The target was DNA protection during starvation protein from Psychrobacter.

Target sequence: MSTNQIGLEKKDMTAVINKLNDLLSSYHIFYINVRGYHWNVKGEHFFSLHQQFEELYTNLQIQIDEIAERVLTLGGTPLHAYSDFAQHSSIKEDKGVFNGNDCVRGVVVGLQALIEEQRGMSAVAEEAEDQGTADLVDGYVQEQEKLVWMYNAFLG

Starting minibinder sequence: QTLEERVKAFIKKVDKKMKKAQKKLKALKRILRENGGSMSDDDIKKIKEAIRQLRKKMRKLMRKAFEVLMAYMAKEKKQQ

Backbone model:
Amino acid sequence: MSTNQIGLEKKDMTAVINKLNDLLSSYHIFYINVRGYHWNVKGEHFFSLHQQFEELYTNLQIQIDEIAERVLTLGGTPLHAYSDFAQHSSIKEDKGVFNGNDCVRGVVVGLQALIEEQRGMSAVAEEAEDQGTADLVDGYVQEQEKLVWMYNAFLG
Amino acid sequence: QTLEERVKAFIKKVDKKMKKAQKKLKALKRILRENGGSMSDDDIKKIKEAIRQLRKKMRKLMRKAFEVLMAYMAKEKKQQ
């Protein structure tokens, strides 16, 4: 029985690695969607929304690094091509969105997709006894649930 | 100072703290990249833990900024 560098059984990690690469792909597509919202948003609440979208994609960039580093820690190779991101993402590109409320709705839809994907990933990680991966994504879910609640309250 | 001016000043302070944290994060990652092959496992673990704590602090700062901006945006909506 072989283990990786952190003591986990090597065969158990393939499912977790594949799910992390799917998640990494979803994060990249959501990242570029939020960058687009930040660049293009017009109308009421411009200052607040422009700044919120910048904070959001900056946090996504940090989380992307953490996910990729987790893949490496488990002995996998992080996906690193736009075509692979587009193919494996649970989030679709959201083009041509300019209205502030429409941008916020796009953010909510993206966050809900990530929450759903990460809940499924947490279960896979727990089955593999990979508490480190489960803790990582459960932390993201907690943050994202609060954001969804806040944005839905704003939308009314 | 107006509420808008206080919010903008707070966000500027967050930006400064984030830039400082990002610079420190880059330095820690450079140590691992350039010296990792010659470092002990214990030293590597210490640097990785420092990176984890720094990222946690950065996320806390961003969460606080989100809360402030959302509260401000909610007040703008009521004034309309």

All structures and effects on binding described here were predicted by computer rather than measured.

## Candidate 1: Lys29 and Leu69

The binder received glutamate in place of both Lys29 and Leu69. Lys29, on helix 1, had formed a salt bridge with target Asp65, while Leu69, on helix 2, had rested against target Phe47, Gln51 and Gln52. In silico, affinity declined sharply relative to the starting design, which remained the incumbent. No reliable pose emerged. Charge repulsion and lost nonpolar packing were both plausible causes.

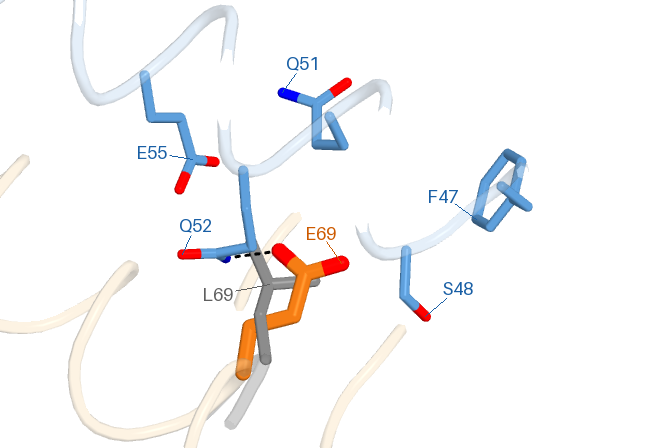
Glutamate (orange) in place of Leu69 (gray), with target Phe47, Gln51 and Gln52 in blue. Dashes in these pictures mark polar contacts in a single prediction; a bond that most other predictions lack is treated as absent in the text.

## Candidate 2: Arg33 and Met73

This candidate put isoleucine in place of Arg33, a helix 1 residue with no lasting target contact, and leucine in place of Met73, which had nestled among target His45, Ser48, Leu49 and Phe154 from helix 2. The mutations compromised predicted affinity. The binder could not be placed with confidence, though branched leucine may have fitted that pocket less well than flexible methionine.

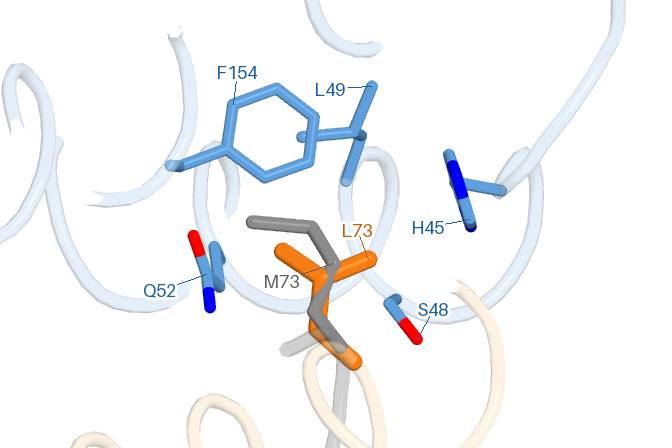
Leucine in place of Met73, with target His45, Ser48, Leu49 and Phe154.

## Candidate 3: Met70

Glutamate went in place of Met70, on helix 2, which had touched target Gln52, Met150 and Tyr151. Modeling suggested that this greatly loosened binding versus the incumbent. The binding geometry was uncertain, but burying a charge against a largely nonpolar patch was probably costly.

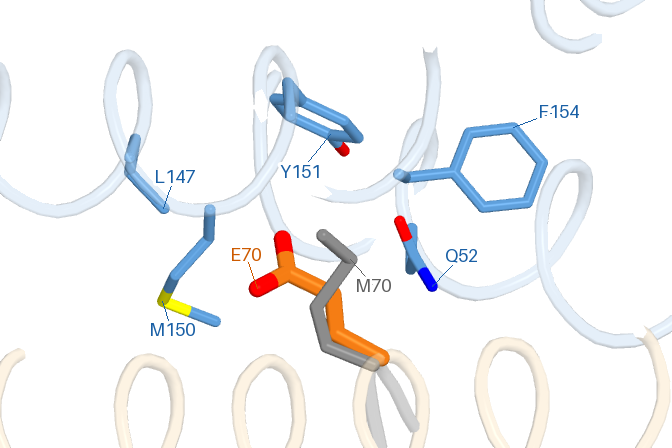
Glutamate in place of Met70, laid onto the earlier design's pose, with target Gln52, Met150 and Tyr151.

## Candidate 4: Phe66 and Glu76

Helix 2 took aspartate in place of Phe66 and threonine in place of Glu76. The ring had lain against target Gln52, Glu55, Leu56 and Leu147, and the glutamate had hydrogen-bonded to target His45. With this pair tried, binding dropped steeply, per the model. There was no dependable pose, and losing either the ring's packing or the hydrogen bond could have contributed.

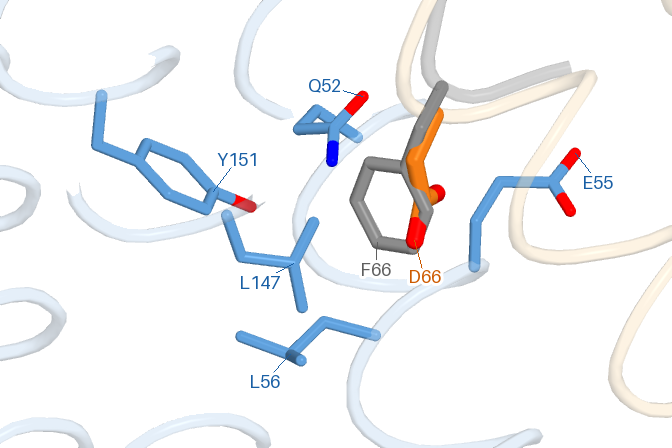
Aspartate in place of Phe66, with target Gln52, Glu55, Leu56 and Leu147.

## Candidate 5: Tyr72 and Ala74

The mutations were leucine in place of Tyr72 and methionine in place of Ala74, both on helix 2. The tyrosine had only grazed target Phe47 and Ser48, and the alanine had no regular partner. In silico, affinity fell below the incumbent's. The complex was left unresolved, and the sparse original contacts did not explain the loss.

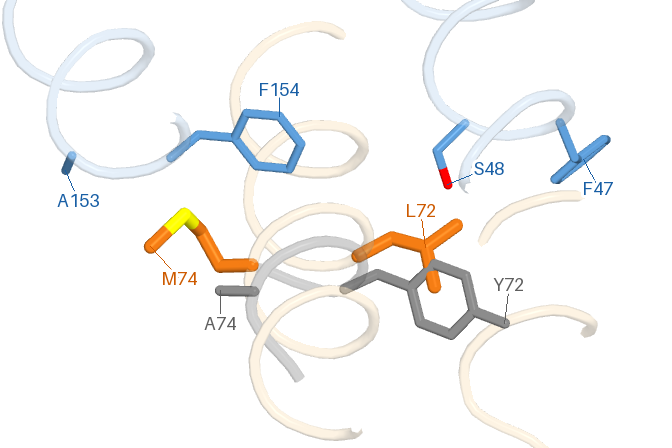
Leucine in place of Tyr72 and methionine in place of Ala74, with target Phe47, Ser48, Ala153 and Phe154.

## Candidate 6: Met70

Leucine in place of Met70 changed the side chain that had met target Gln52, Met150 and Tyr151. The mutation severely compromised predicted affinity, and no trustworthy pose was found. Since leucine is also hydrophobic, this site appeared to need a particular reach or shape as well.

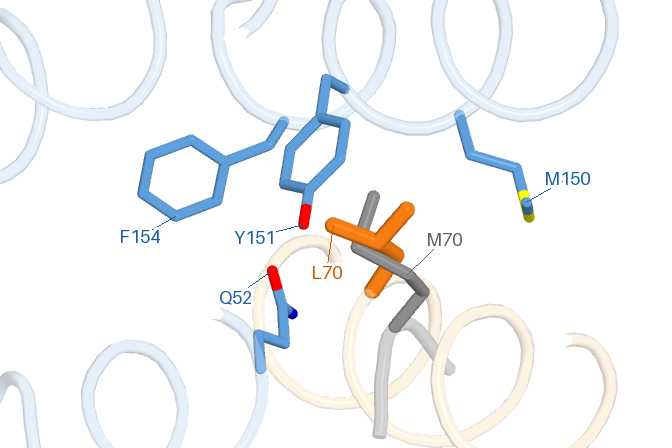
Leucine in place of Met70, with target Gln52, Met150 and Tyr151.

## Candidate 7: Lys29 and Glu76

This candidate carried arginine in place of Lys29, the partner of target Asp65, and aspartate in place of Glu76, the partner of target His45. Modeling suggested much looser binding than the incumbent's, without settling on a pose. Both charges were preserved, so side-chain length or geometry probably mattered at one or both sites.

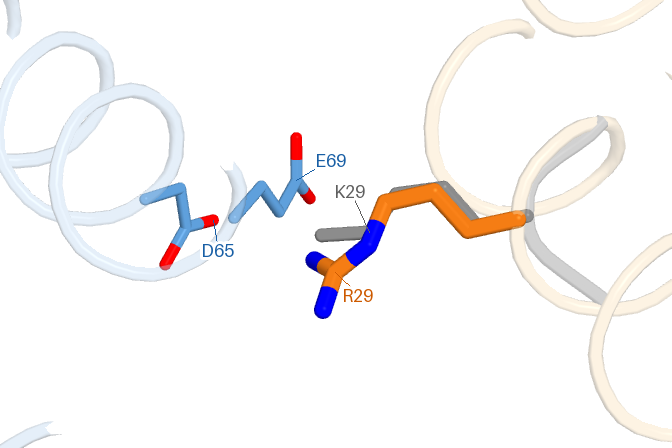
Arginine in place of Lys29, laid onto the earlier design's pose, with target Asp65 and Glu69.

## Candidate 8: Lys29

Glutamate in place of Lys29 reversed the charge that had paired with target Asp65. When it was tried alone, binding dropped heavily, per the model. No convincing pose remained. The likely cause was trading a salt bridge for repulsion from target Asp65 and Glu69, which could also have sufficed to undermine the first candidate.

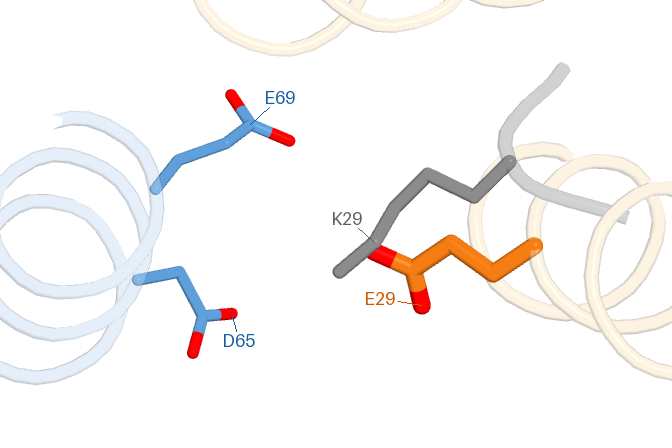
Glutamate in place of Lys29, with target Asp65 and Glu69.

## Candidate 9: Phe66

Asparagine went in place of Phe66, whose ring had contacted target Gln52, Glu55, Leu56 and Leu147. In silico, affinity declined relative to the incumbent. Asn66 hydrogen-bonded to target Gln52, binder Met62 reached target Glu55, and binder Lys77 gained a hydrogen bond to the backbone of target Leu155. These additions apparently could not replace the ring's broad packing.

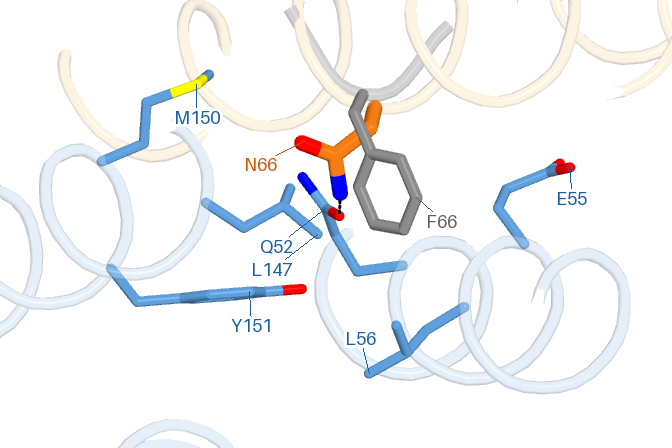
Asparagine in place of Phe66, with target Gln52, Glu55, Leu56 and Leu147.

## Candidate 10: Met18 and Met70

The binder took lysine in place of Met18, on helix 1, and phenylalanine in place of Met70. Met18 had made no persistent contact, whereas Met70 had leaned on target Gln52, Met150 and Tyr151. The mutations greatly boosted predicted affinity, and both were carried forward in the new incumbent.

Lys18 formed a salt bridge with target Glu55, Phe70 sat against target Met150 and Tyr151, and the backbone of binder Leu69 gained a hydrogen bond to target Ser48. The added charge pair and the broad, rigid ring could each have helped, but their contributions were not separated.

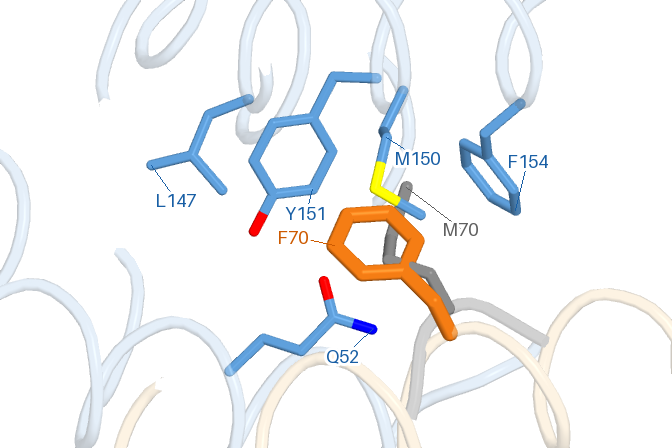
Phenylalanine in place of Met70, with target Met150, Tyr151 and Phe154.

## Candidate 11: Lys29 and Arg63

Glutamate in place of Lys29 was combined with leucine in place of Arg63, on helix 2. The lysine had paired with target Asp65, and the arginine had only brushed target Glu143. The modeled complex suggested looser binding than the incumbent's.

Glu29 lay near the like-charged target Glu69, and Leu63 found no stable partner. Among other shifts, binder Arg55 gained a salt bridge to target Glu66 but left target Ile62. Repulsion at binder position 29 again seemed likely, although the second mutation may have contributed.

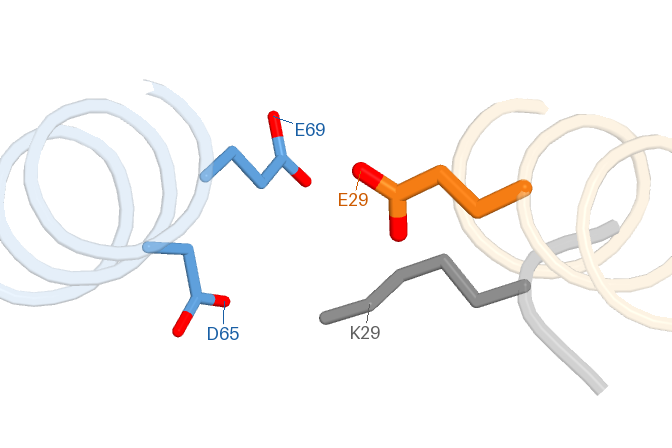
Glutamate in place of Lys29, with target Asp65 and Glu69.

## Candidate 12: Lys77

Arginine went in place of Lys77, near the end of helix 2, which had hydrogen-bonded to the backbone of target Phe154. With this mutation tried, binding held about steady, per the model, and the incumbent stayed. Arg77 kept the hydrogen bond and also rested on that phenylalanine, suggesting that either long, basic donor could serve.

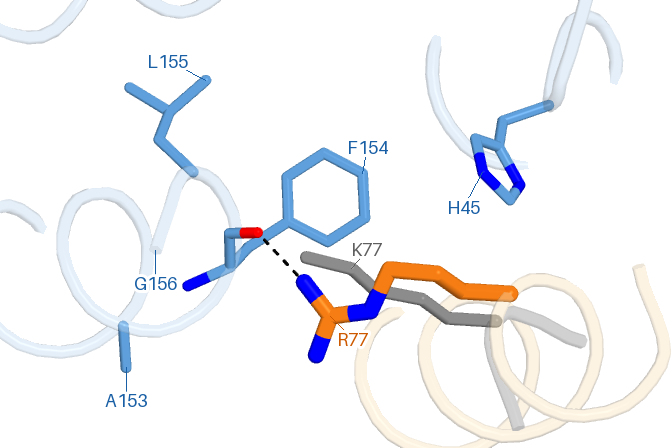
Arginine in place of Lys77, with target His45, Phe154 and Leu155.

## Candidate 13: Met62 and Phe70

Helix 2 received histidine in place of Met62, which had touched target Thr58 and Asn59, and leucine in place of Phe70, which had touched target Met150 and Tyr151. In silico, affinity fell far below the incumbent's.

Both new residues kept those neighbors. His62 added a hydrogen bond to target Glu55 and Leu70 also met target Gln52, so the contacts alone did not explain the decline. Leucine's earlier showing at position 70 made it a suspect, without clearing the histidine.

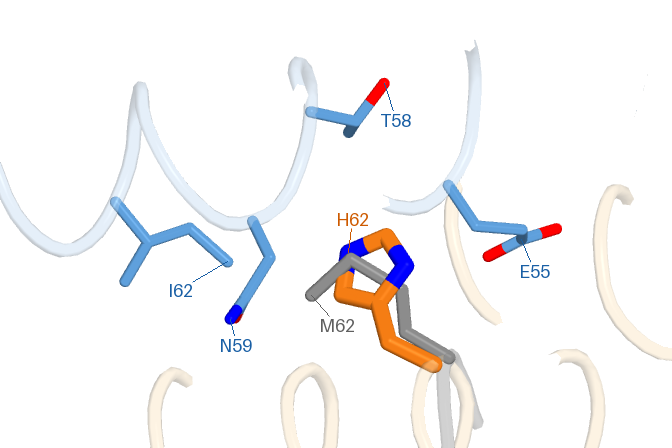
Histidine in place of Met62, with target Glu55, Thr58 and Asn59.

## Candidate 14: Lys77

Methionine in place of Lys77 altered the residue that had bonded to the backbone of target Phe154. The mutation compromised predicted affinity. Met77 lay against that phenylalanine but could not donate a side-chain hydrogen bond. Together with the arginine result, this suggested that a donor or positive charge was useful near the end of the target chain.

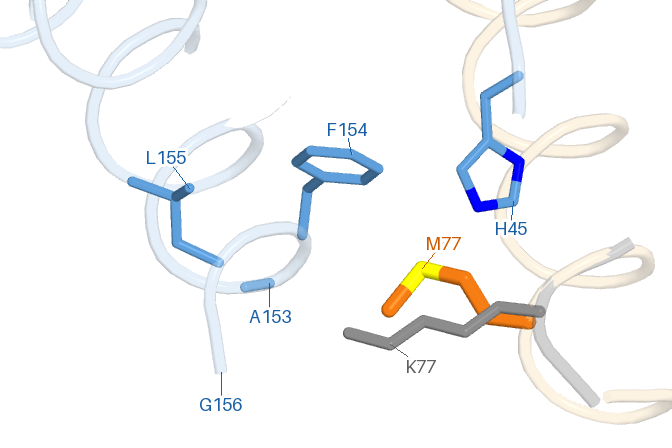
Methionine in place of Lys77, with target Phe154, Leu155 and Gly156.

## Candidate 15: Ala74

This candidate had methionine in place of Ala74, which had lacked any consistent target contact. The modeled complex suggested tighter binding, and the mutation joined Lys18 and Phe70 in the incumbent.

Met74 reached target Phe154 and binder Arg59 settled against target Ile62, although binder Leu69 lost its backbone hydrogen bond to target Ser48. The longer side chain probably covered nonpolar surface beyond alanine's reach. The loss in candidate 5 may therefore have come from replacing Tyr72, or from the different sequence background.

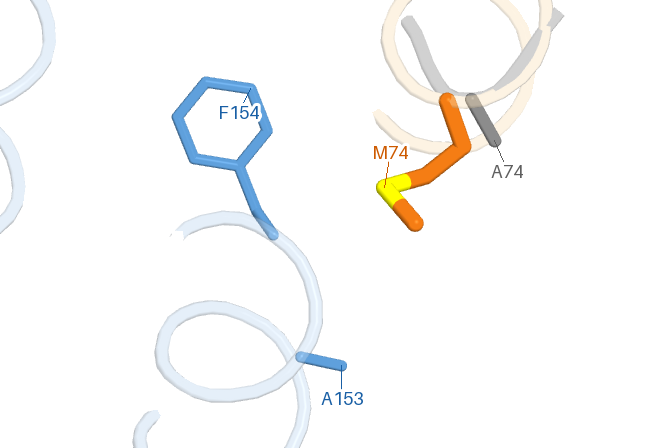
Methionine in place of Ala74, with target Ala153 and Phe154.

## Candidate 16: Lys18

Tyrosine went in place of Lys18, which had formed a salt bridge with target Glu55. When this was tried, binding dropped, per the model. Tyr18 lay against target Thr58 and Ile62 instead, and binder Met62 shifted from target Asn59 to Glu55. Binder Asp15 no longer sat near that glutamate, yet neither this relief nor the new packing seemed to repay the lost salt bridge.

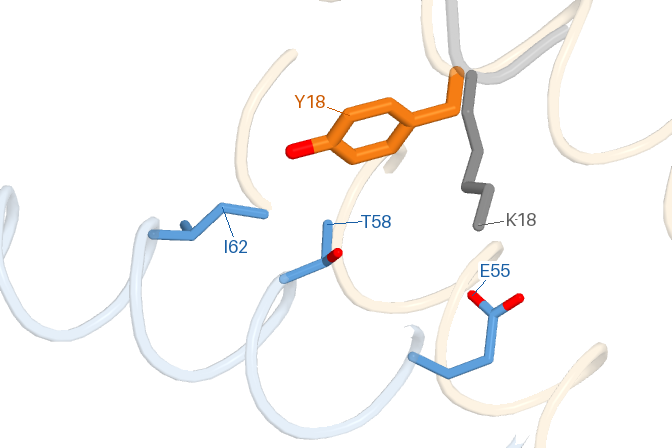
Tyrosine in place of Lys18, with target Glu55, Thr58 and Ile62.

## Candidate 17: Asp15 and Lys48

The mutations were arginine in place of Asp15, on helix 1, and glutamate in place of Lys48, on helix 2. The aspartate had sat near the like-charged target Glu55, and the lysine had no sustained target contact. In silico, affinity declined sharply relative to the incumbent.

Arg15 formed salt bridges with target Glu54 and Glu55. However, binder Lys29 lost its bridge to target Asp65, binder Arg55 lost its packing against target Ile62 and Glu66, and binder Arg63 came near the positive target Lys146. A local gain may have disturbed the wider interface, though neither mutation could be blamed alone.

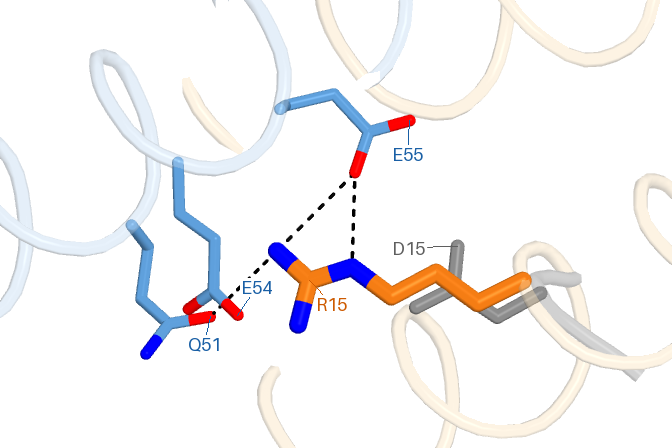
Arginine in place of Asp15, with the old binder laid onto the new pose beside target Gln51, Glu54 and Glu55.

## Candidate 18: Arg55 and Arg59

Helix 2 took aspartate in place of Arg55 and glutamine in place of Arg59. Both arginines had touched target Ile62. The first had a salt bridge to target Glu69, while the second bridged to target Glu66 and Glu143 and hydrogen-bonded to target Asn59. The mutations compromised predicted affinity and were not kept.

Both replacements still touched target Ile62, and Gln59 preserved the hydrogen bond, but the salt bridges were gone. A poorer charge match with this acidic surface was the likely cause.

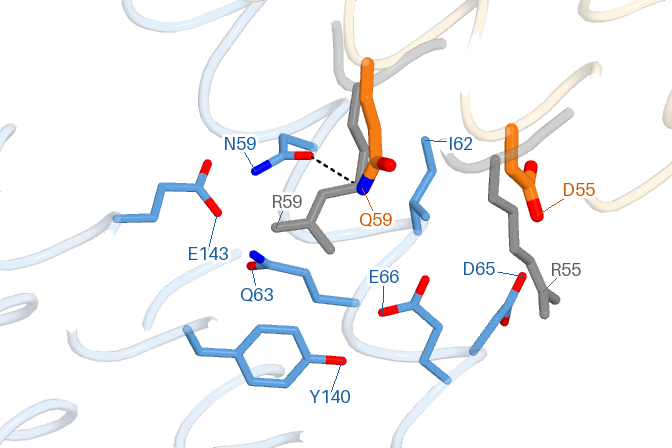
Aspartate in place of Arg55 and glutamine in place of Arg59, with target Asn59, Ile62, Glu66 and Glu143.

## The resulting design

Candidate 15 was the best overall, with predicted binding far stronger than the starting design's. It carried lysine in place of Met18, phenylalanine in place of Met70 and methionine in place of Ala74.

Final sequence: QTLEERVKAFIKKVDKKKKKAQKKLKALKRILRENGGSMSDDDIKKIKEAIRQLRKKMRKLMRKAFEVLFAYMMKEKKQQ

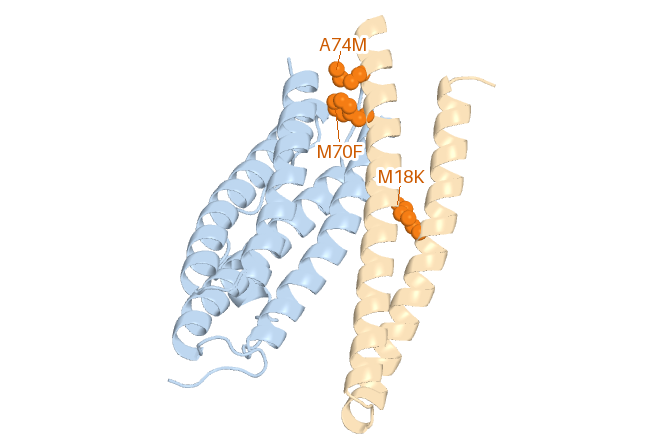
The final complex, with the target in pale blue, the binder in pale orange and the mutated side chains Lys18, Phe70 and Met74 as orange spheres.

## What the predictions favored

The predictions favored large nonpolar side chains along binder helix 2. Phe66, Phe70, Met73 and Met74 together covered target Leu147, Met150, Tyr151 and Phe154, while binder Leu69 lay against target Phe47. Shape appeared to matter as well as hydrophobicity, since position 70 accommodated methionine or phenylalanine but fared poorly with leucine.

Beside that core, they favored positive charges facing the target's acidic residues: binder Lys18 opposite target Glu55, binder Lys29 opposite target Asp65, and binder Arg55 and Arg59, tested only together, opposite target Glu66, Glu69 and Glu143. Binder position 77 suited lysine or arginine, either of which could bond to the target backbone. Binder Glu76 kept its hydrogen bond to target His45 in the best design, although it was never mutated alone.

The clearest changes to avoid in the binder were glutamate at 29, glutamate or leucine at 70, a small polar residue at 66, and trading the polar contacts at 18 or 77 for packing alone. New hydrogen bonds and salt bridges did not ensure better predicted binding when established packing or charge pairs were lost.